# Minibinder swaps against a Ralstonia transmembrane protein

The target was a Ralstonia transmembrane protein, possibly just one domain of it.

Target sequence: MNISKTTGKKSVFFAIAATLALMASQAKSQTITGVDLTGQNDTQGCVRFFVNGHHYDVSAGQSTKVLYVASGSTFMASVFPSSGVCGGTATRNVWYTTNSVTHQTWLIR

Starting 90-residue binder: DDREYRRYQRELRRFFRRYNQRGFRFREDDDGRVTFTTTRQLMREVLQDLQRMLRRMERQQRRGRQNRRTQRVIQRIRGLINLLRQGLAR

Here is the predicted structure of the unmutated complex.
């Protein structure tokens, strides 16, 4: 076993260094949970929800449901003065941070 | 057109089974809650492969009459892609 032992010492050093580098690169696992988010517009204006890189324009008194939304993420919505059209300058922006509840509602008043 | 719907479902199931063997943990409960746990690198691979699968299915659907069942599978894949993108943005 002389060749294996000699090669083993040098190979063990390189293998240890390579293993540590691989372990470091894979040390971080993360958990992502997807939930259902209902955006409910209880204002008198149009609301534009910005969720998952998309926007959803919701008329006064209406709602929209977005599936597979990451829990623990913060999203923005813009409130507009006209009831049927999300156009012009938003009157205000509001934010919502999702939680782990499977079916949750973002109510804007 | 249940045959195409069942084929898409099997393809998606096999897809996640393959990645589960590599440490991508995916679960969907009866309530519709979806959870996956993975490294960022494996998440990127899954995302790229899901996007290829989606593009293939979309090409097949553009050729003709659509049915609601296959569109529901496609919408599910789009949702999972969006969820993976959100995970990678963190």
């Amino acid at each position: 076993m002389n060749i294996s032992k000699t090669t083993g010492k040098k190979s063990v050093f390189f293998a240890i260094a390579a293993t540590l580098a691989l372990m470091a690169s894979q040390a971080k696992s993360q958990t992502i949970t997807g939930v259902d988010l209902t955006g409910q517009n209880d204002t008198q204006g149009c609301v534009r929800f910005f969720v998952n890189g998309h926007h959803y324009d919701v008329s006064a008194g209406q709602s929209t449901k977005v599936l597979y939304v990451a829990s623990g993420s913060t999203f923005m919505a813009s409130v507009f003065p006209s009831s049927g059209v999300c156009g012009g300058t938003a009157t205000r922006n509001v934010w919502y941070t999702t939680n782990s509840v499977t079916h949750q509602t973002w109510l804007i008043r | 057109d249940d045959r195409e719907y069942r084929r898409y479902q099997r393809e998606l199931r096999r897809f996640f089974r393959r990645y589960n063997q590599r440490g991508f943990r995916f679960r969907e409960d009866d309530d519709g809650r979806v959870t996956f746990t993975t490294t960022r690198q494996l998440m990127r691979e899954v995302l790229q492969d899901l996007q290829r699968m989606l593009r293939r299915m979309e090409r097949q659907q553009r050729r003709g009459r659509q049915n609601r069942r296959t569109q529901r599978v496609i919408q599910r894949i789009r949702g999972l892609i969006n969820l993976l993108r959100q995970g990678l943005a963190r």

The site lay mostly on strands and loops. The binder's second strand paired with the target's Gln30–Gly34 strand, while its third helix covered target Ile32, Tyr68 and Ala70.

All structures and effects reported here came from computed predictions, not measurements. Each trial modified the best design so far, called the reference. Residues not labelled as the target's are the binder's.

## Trial 1: p.Arg76Met, p.Gly79Leu, p.Leu83Ile

When these swaps were modelled, the complex was destabilized. Met76 lost arginine's contact with target Tyr68, and Leu79 found no steady partner. Leu83 had rested against target Ile32, Gly34 and Ala70; Ile83 met target Tyr68, Val69 and Ala70 in a shifted pose. No single swap could be blamed.

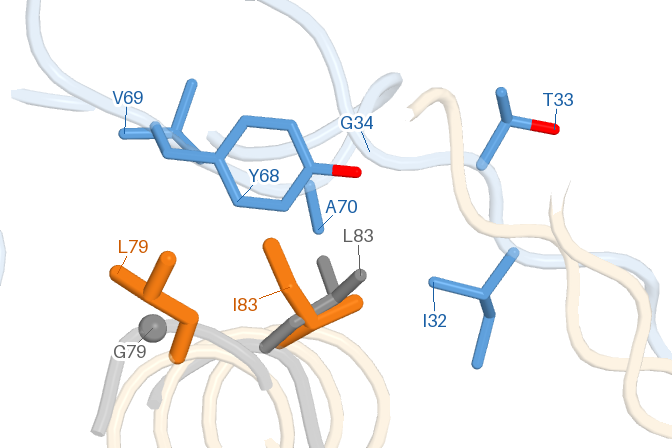
The p.Leu83Ile and p.Gly79Leu swaps near target Ile32, Tyr68 and Ala70, with old side chains gray, new ones orange and target residues blue. Throughout, dashed lines are the polar contacts of just the one model drawn; some don't hold up in repeat predictions, and the text doesn't count them.

## Trial 2: p.Phe36Ile, p.Thr38Ala

Computationally, this binder bound more favorably and became the reference. Positions 36 and 38 kept their backbone hydrogen bonds to target Ile32 and Gln30, respectively. Met43 gained contact with target Ile32, while Arg90 and the side chain at 36 lost it. Smaller side chains may have let the paired strands settle better.

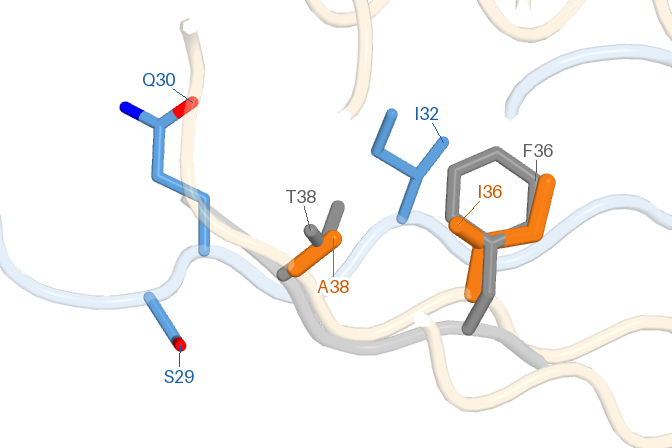
The p.Phe36Ile and p.Thr38Ala swaps beside target Gln30 and Ile32.

## Trial 3: p.Ile36Tyr, p.Ala38Phe, p.Arg76Trp

These swaps greatly hurt predicted binding. The model could not place the binder reliably. Aromatic rings at 36 and 38 may have crowded the strand pairing, and tryptophan replaced an arginine that had hydrogen-bonded to target Tyr68.

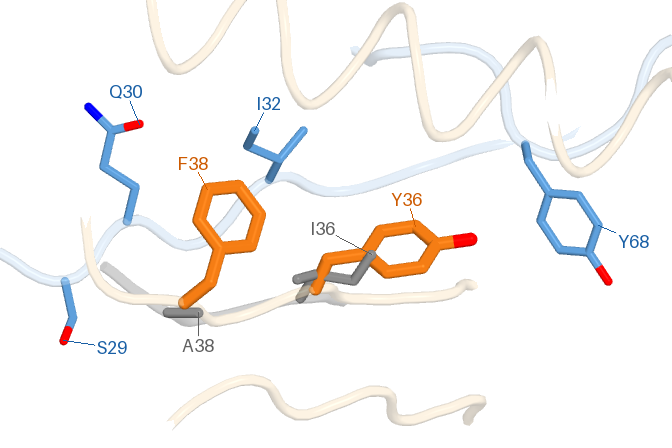
The p.Ile36Tyr and p.Ala38Phe swaps near target Gln30, Ile32 and Tyr68.

## Trial 4: p.Asn20Gly

Relative to the reference, predicted binding persisted essentially unchanged, and the swap was not kept. Neither residue at this first-helix position made steady contact with the target.

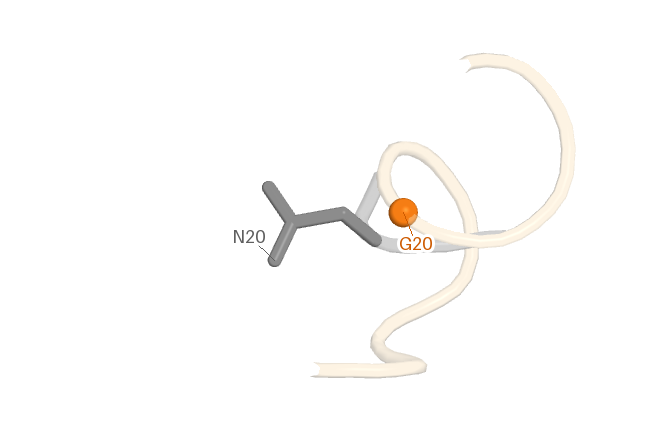
The p.Asn20Gly swap, with no target residue close enough to draw.

## Trial 5: p.Asp31Asn, p.Gly32Thr, p.Met43Leu

Predicted affinity was about unaltered, so the reference stayed. Asn31 lost aspartate's contacts with target Thr102 and His103, while Thr32 gained contact with target Asp36 and His103. Leu43, like methionine, touched target Gln30 and Ile32. The loop's gains and losses may have cancelled.

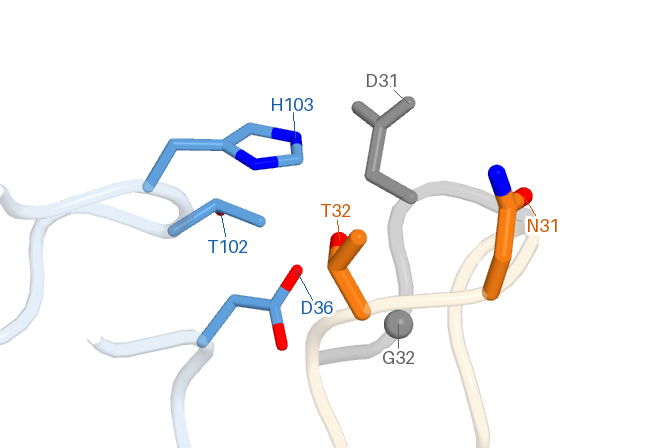
The p.Gly32Thr and p.Asp31Asn swaps near target Asp36, Thr102 and His103.

## Trial 6: p.Glu28Lys, p.Thr39Ile, p.Leu83Tyr

Modelling these swaps strongly destabilized the complex. No dependable pose emerged. Glu28 had hydrogen-bonded to target Tyr68, and Thr39 had been peripheral. Tyrosine may have been too large for leucine's place among target Ile32, Gly34 and Ala70, though its effect was not isolated.

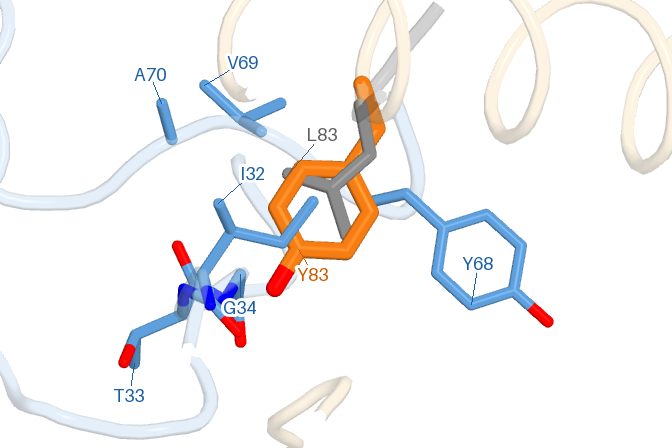
The p.Leu83Tyr swap among target Ile32, Gly34, Tyr68 and Ala70.

## Trial 7: p.Glu28Leu, p.Arg40Trp, p.Leu83Ile

In the computation, this binder bound far less favorably than the reference. Leu28 and Trp40 still touched target Tyr68 and Gln30, respectively, but lost the hydrogen bonds to them. Ile83 again exchanged target Ile32 for Val69 in a shifted pose, suggesting that leucine's shape mattered as well as its hydrophobicity.

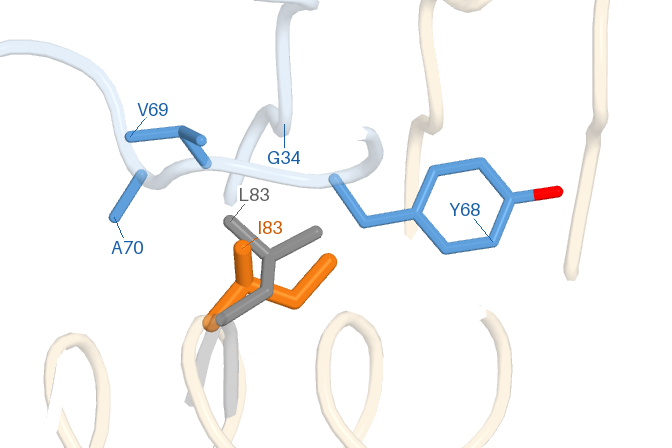
The p.Leu83Ile swap near target Gly34, Val69 and Ala70, with the old binder laid onto the new pose.

## Trial 8: p.Val34Ile, p.Ala38Thr

This pair hurt predicted binding. Both positions kept their backbone hydrogen bonds, and Ile34 touched target Tyr68 as valine had. The contacts did not explain the decline, although both side chains had grown.

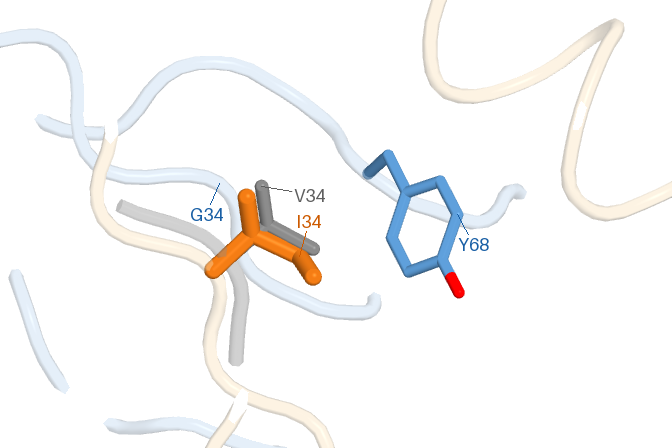
The p.Val34Ile swap beside target Gly34 and Tyr68.

## Trial 9: p.Ala38Asn, p.Arg40Asn

Against the reference, modelled binding deteriorated sharply. The binder's placement became uncertain. Both original residues had hydrogen-bonded to target Gln30, Ala38 through its backbone. Asparagine suits strands poorly and lacks arginine's reach, so either swap could have loosened this end.

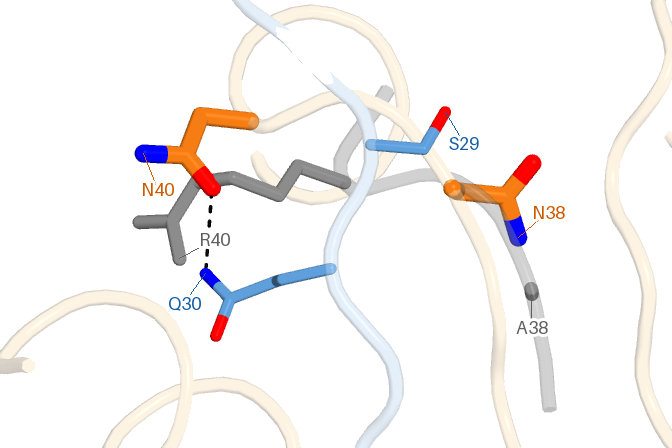
The p.Ala38Asn and p.Arg40Asn swaps near target Ser29 and Gln30.

## Trial 10: p.Asp31Pro, p.Gln86His, p.Gly87Tyr

Predicted affinity improved, and all three swaps entered the reference. Where glycine had only grazed the target, Tyr87 lay against target Ile32 and Ala70 and hydrogen-bonded to the target's Ser71 backbone. His86 kept target Ala70 and traded target Asn52 for Phe75. Pro31 lost aspartate's contacts, but neighboring Gly32 gained a backbone hydrogen bond with target Asp36. Fuller coverage of the hydrophobic patch plausibly helped, though the contributions were not separated.

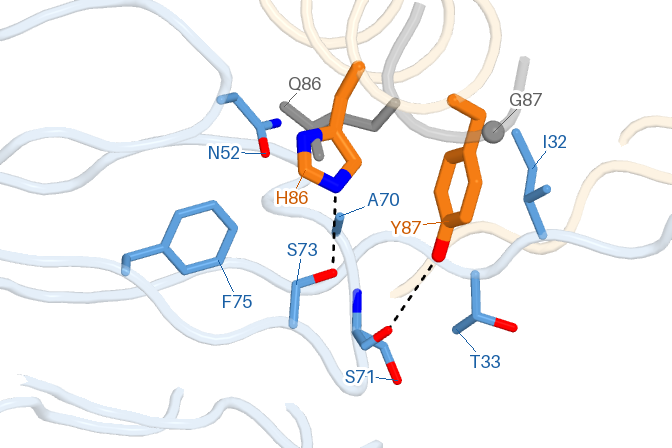
The p.Gln86His and p.Gly87Tyr swaps near target Ile32, Ala70, Ser71 and Phe75.

## Trial 11: p.Arg33Met

When this swap was modelled, the complex was largely unaffected, and arginine was retained. Methionine preserved the contacts with target Thr33, Val35 and Thr102 but lost the hydrogen bond to the target's Ser100 backbone. That bond and the positive charge seemed dispensable.

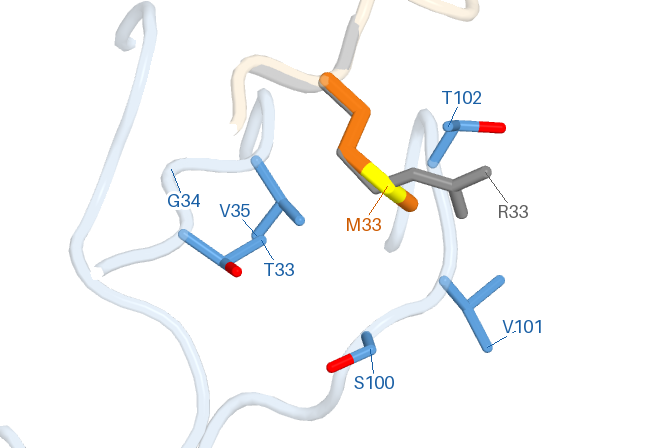
The p.Arg33Met swap near target Thr33, Val35, Ser100 and Thr102.

## Trial 12: p.Ile36Trp

Computationally, this binder bound much less favorably than the reference. It had no reliable pose. In the reference, Ile36 both paired with target Ile32 through the backbone and nestled against it. Phenylalanine had fitted in the starting design, but tryptophan's larger ring system probably exceeded the available room.

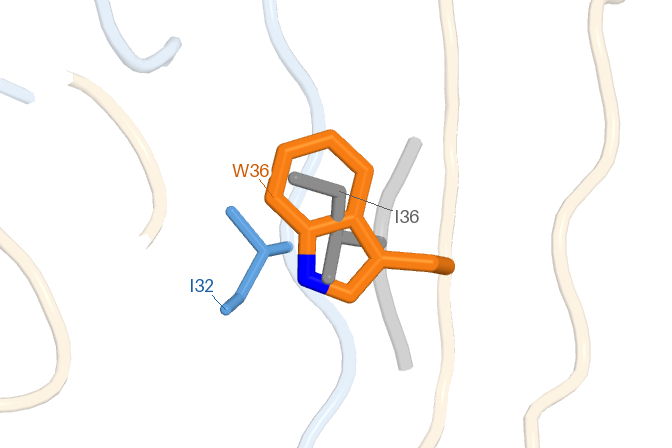
The p.Ile36Trp swap beside target Ile32.

## Trial 13: p.Val34Glu, p.Leu84Gln, p.Tyr87Pro

These swaps badly hurt predicted binding. Glu34 kept the strand pairing and hydrogen-bonded to target Tyr68, whose bond with Glu28 disappeared. Gln84 touched target Ile32 more than leucine had, but Pro87 lost all of tyrosine's contacts. Likely costs included a charge in a hydrophobic region and a proline disturbing the helix end.

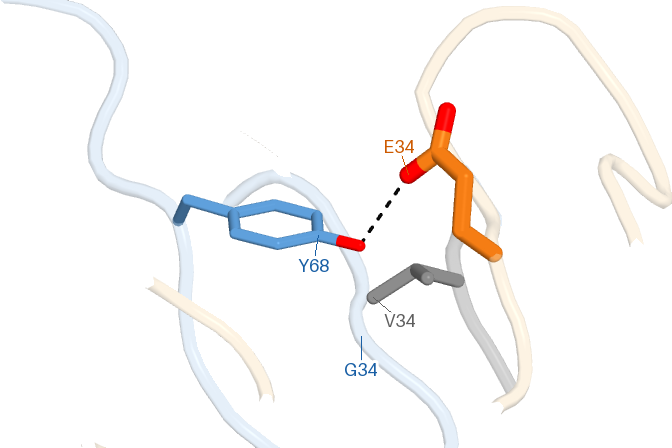
The p.Val34Glu swap beside target Gly34 and Tyr68.

## Trial 14: p.Gly79Phe

Modelled binding improved, making this design the reference. Glycine had only brushed target Leu67 and Tyr68, whereas phenylalanine lay against both and reached target Val66. The added nonpolar contact apparently outweighed the loss of Asn82's hydrogen bond to target His54. Leucine had made no steady contact here in trial 1, albeit alongside other swaps and in a shifted pose.

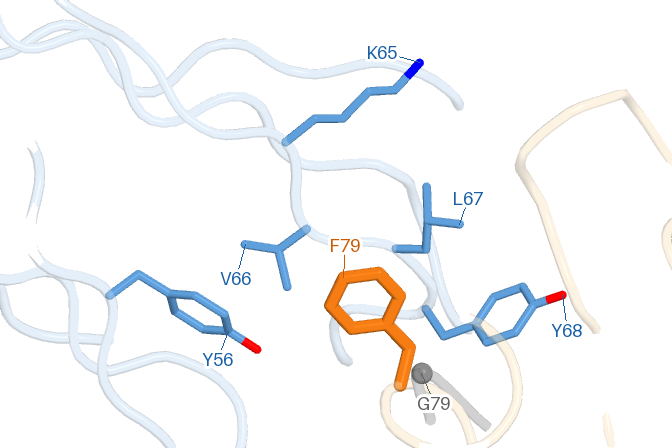
The p.Gly79Phe swap near target Val66, Leu67 and Tyr68.

## Trial 15: p.Ile36Met, p.Ala38Gly, p.Asn82Gly

Predicted affinity was compromised. Positions 36 and 38 kept their contacts and position 82 stayed marginal, but Leu83 lost touch with target Tyr68. The contacts explained little; glycines may have made the strand and helix too flexible.

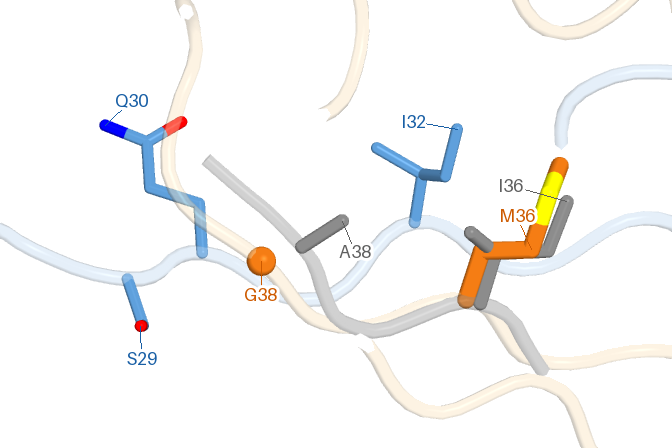
The p.Ile36Met and p.Ala38Gly swaps beside target Gln30 and Ile32.

## Trial 16: p.Val34Phe, p.Arg40Met, p.Leu83Ala

With these swaps modelled, the complex was greatly destabilized. In a different pose, Phe34 paired with target Ile32 instead of Gly34 and left target Tyr68. Ala83 touched only target Ile32, and Met40 lost arginine's faint contact with target Gln30. Resizing the central residues 34 and 83 may have upset the strand register.

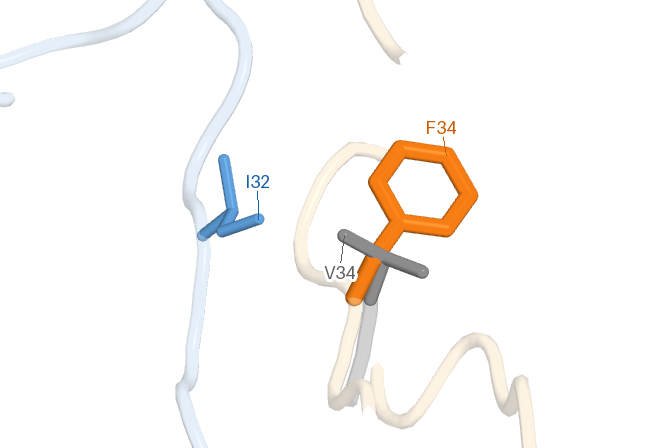
The p.Val34Phe swap near target Ile32, with the old binder laid onto the new pose.

## What the predictions favored

The best design came from trial 14 and carried p.Asp31Pro, p.Phe36Ile, p.Thr38Ala, p.Gly79Phe, p.Gln86His and p.Gly87Tyr. Its interface was confidently modelled, and its predicted binding was far better than the starting design's.

Final sequence: DDREYRRYQRELRRFFRRYNQRGFRFREDDPGRVTITATRQLMREVLQDLQRMLRRMERQQRRGRQNRRTQRVIQRIRFLINLLRHYLAR

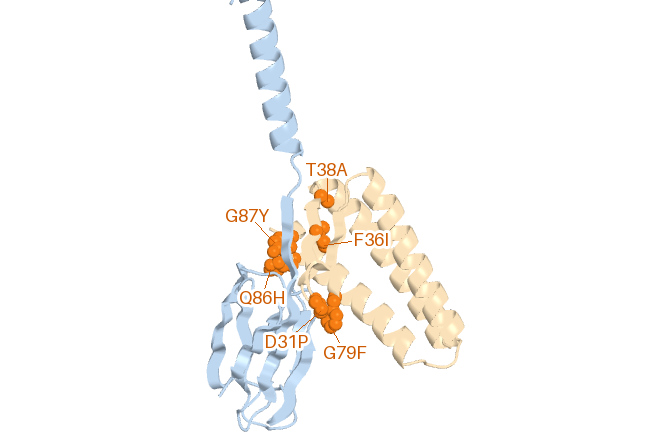
The final complex, with the target pale blue, the binder pale orange and side chains differing from the start as orange spheres.

The predictions favored a strand with compact, nonpolar Val34, Ile36 and Ala38, paired by backbone hydrogen bonds to target Gly34, Ile32 and Gln30. Beside it, they favored a helix covering the target's hydrophobic patch: Leu83 centrally over target Ile32, Tyr68 and Ala70, flanked by the rings of Phe79, His86 and Tyr87. Arg76 added a hydrogen bond to target Tyr68, while position 33 accepted either arginine or methionine.

The clearest thing to avoid was tryptophan at 36. Designs that replaced Val34, Ala38 or Leu83, or put proline at 87, also had poorer predicted binding, though always with other swaps present. Overall, the predictions favored added bulk where helix glycines had left room, and restraint along the paired strand.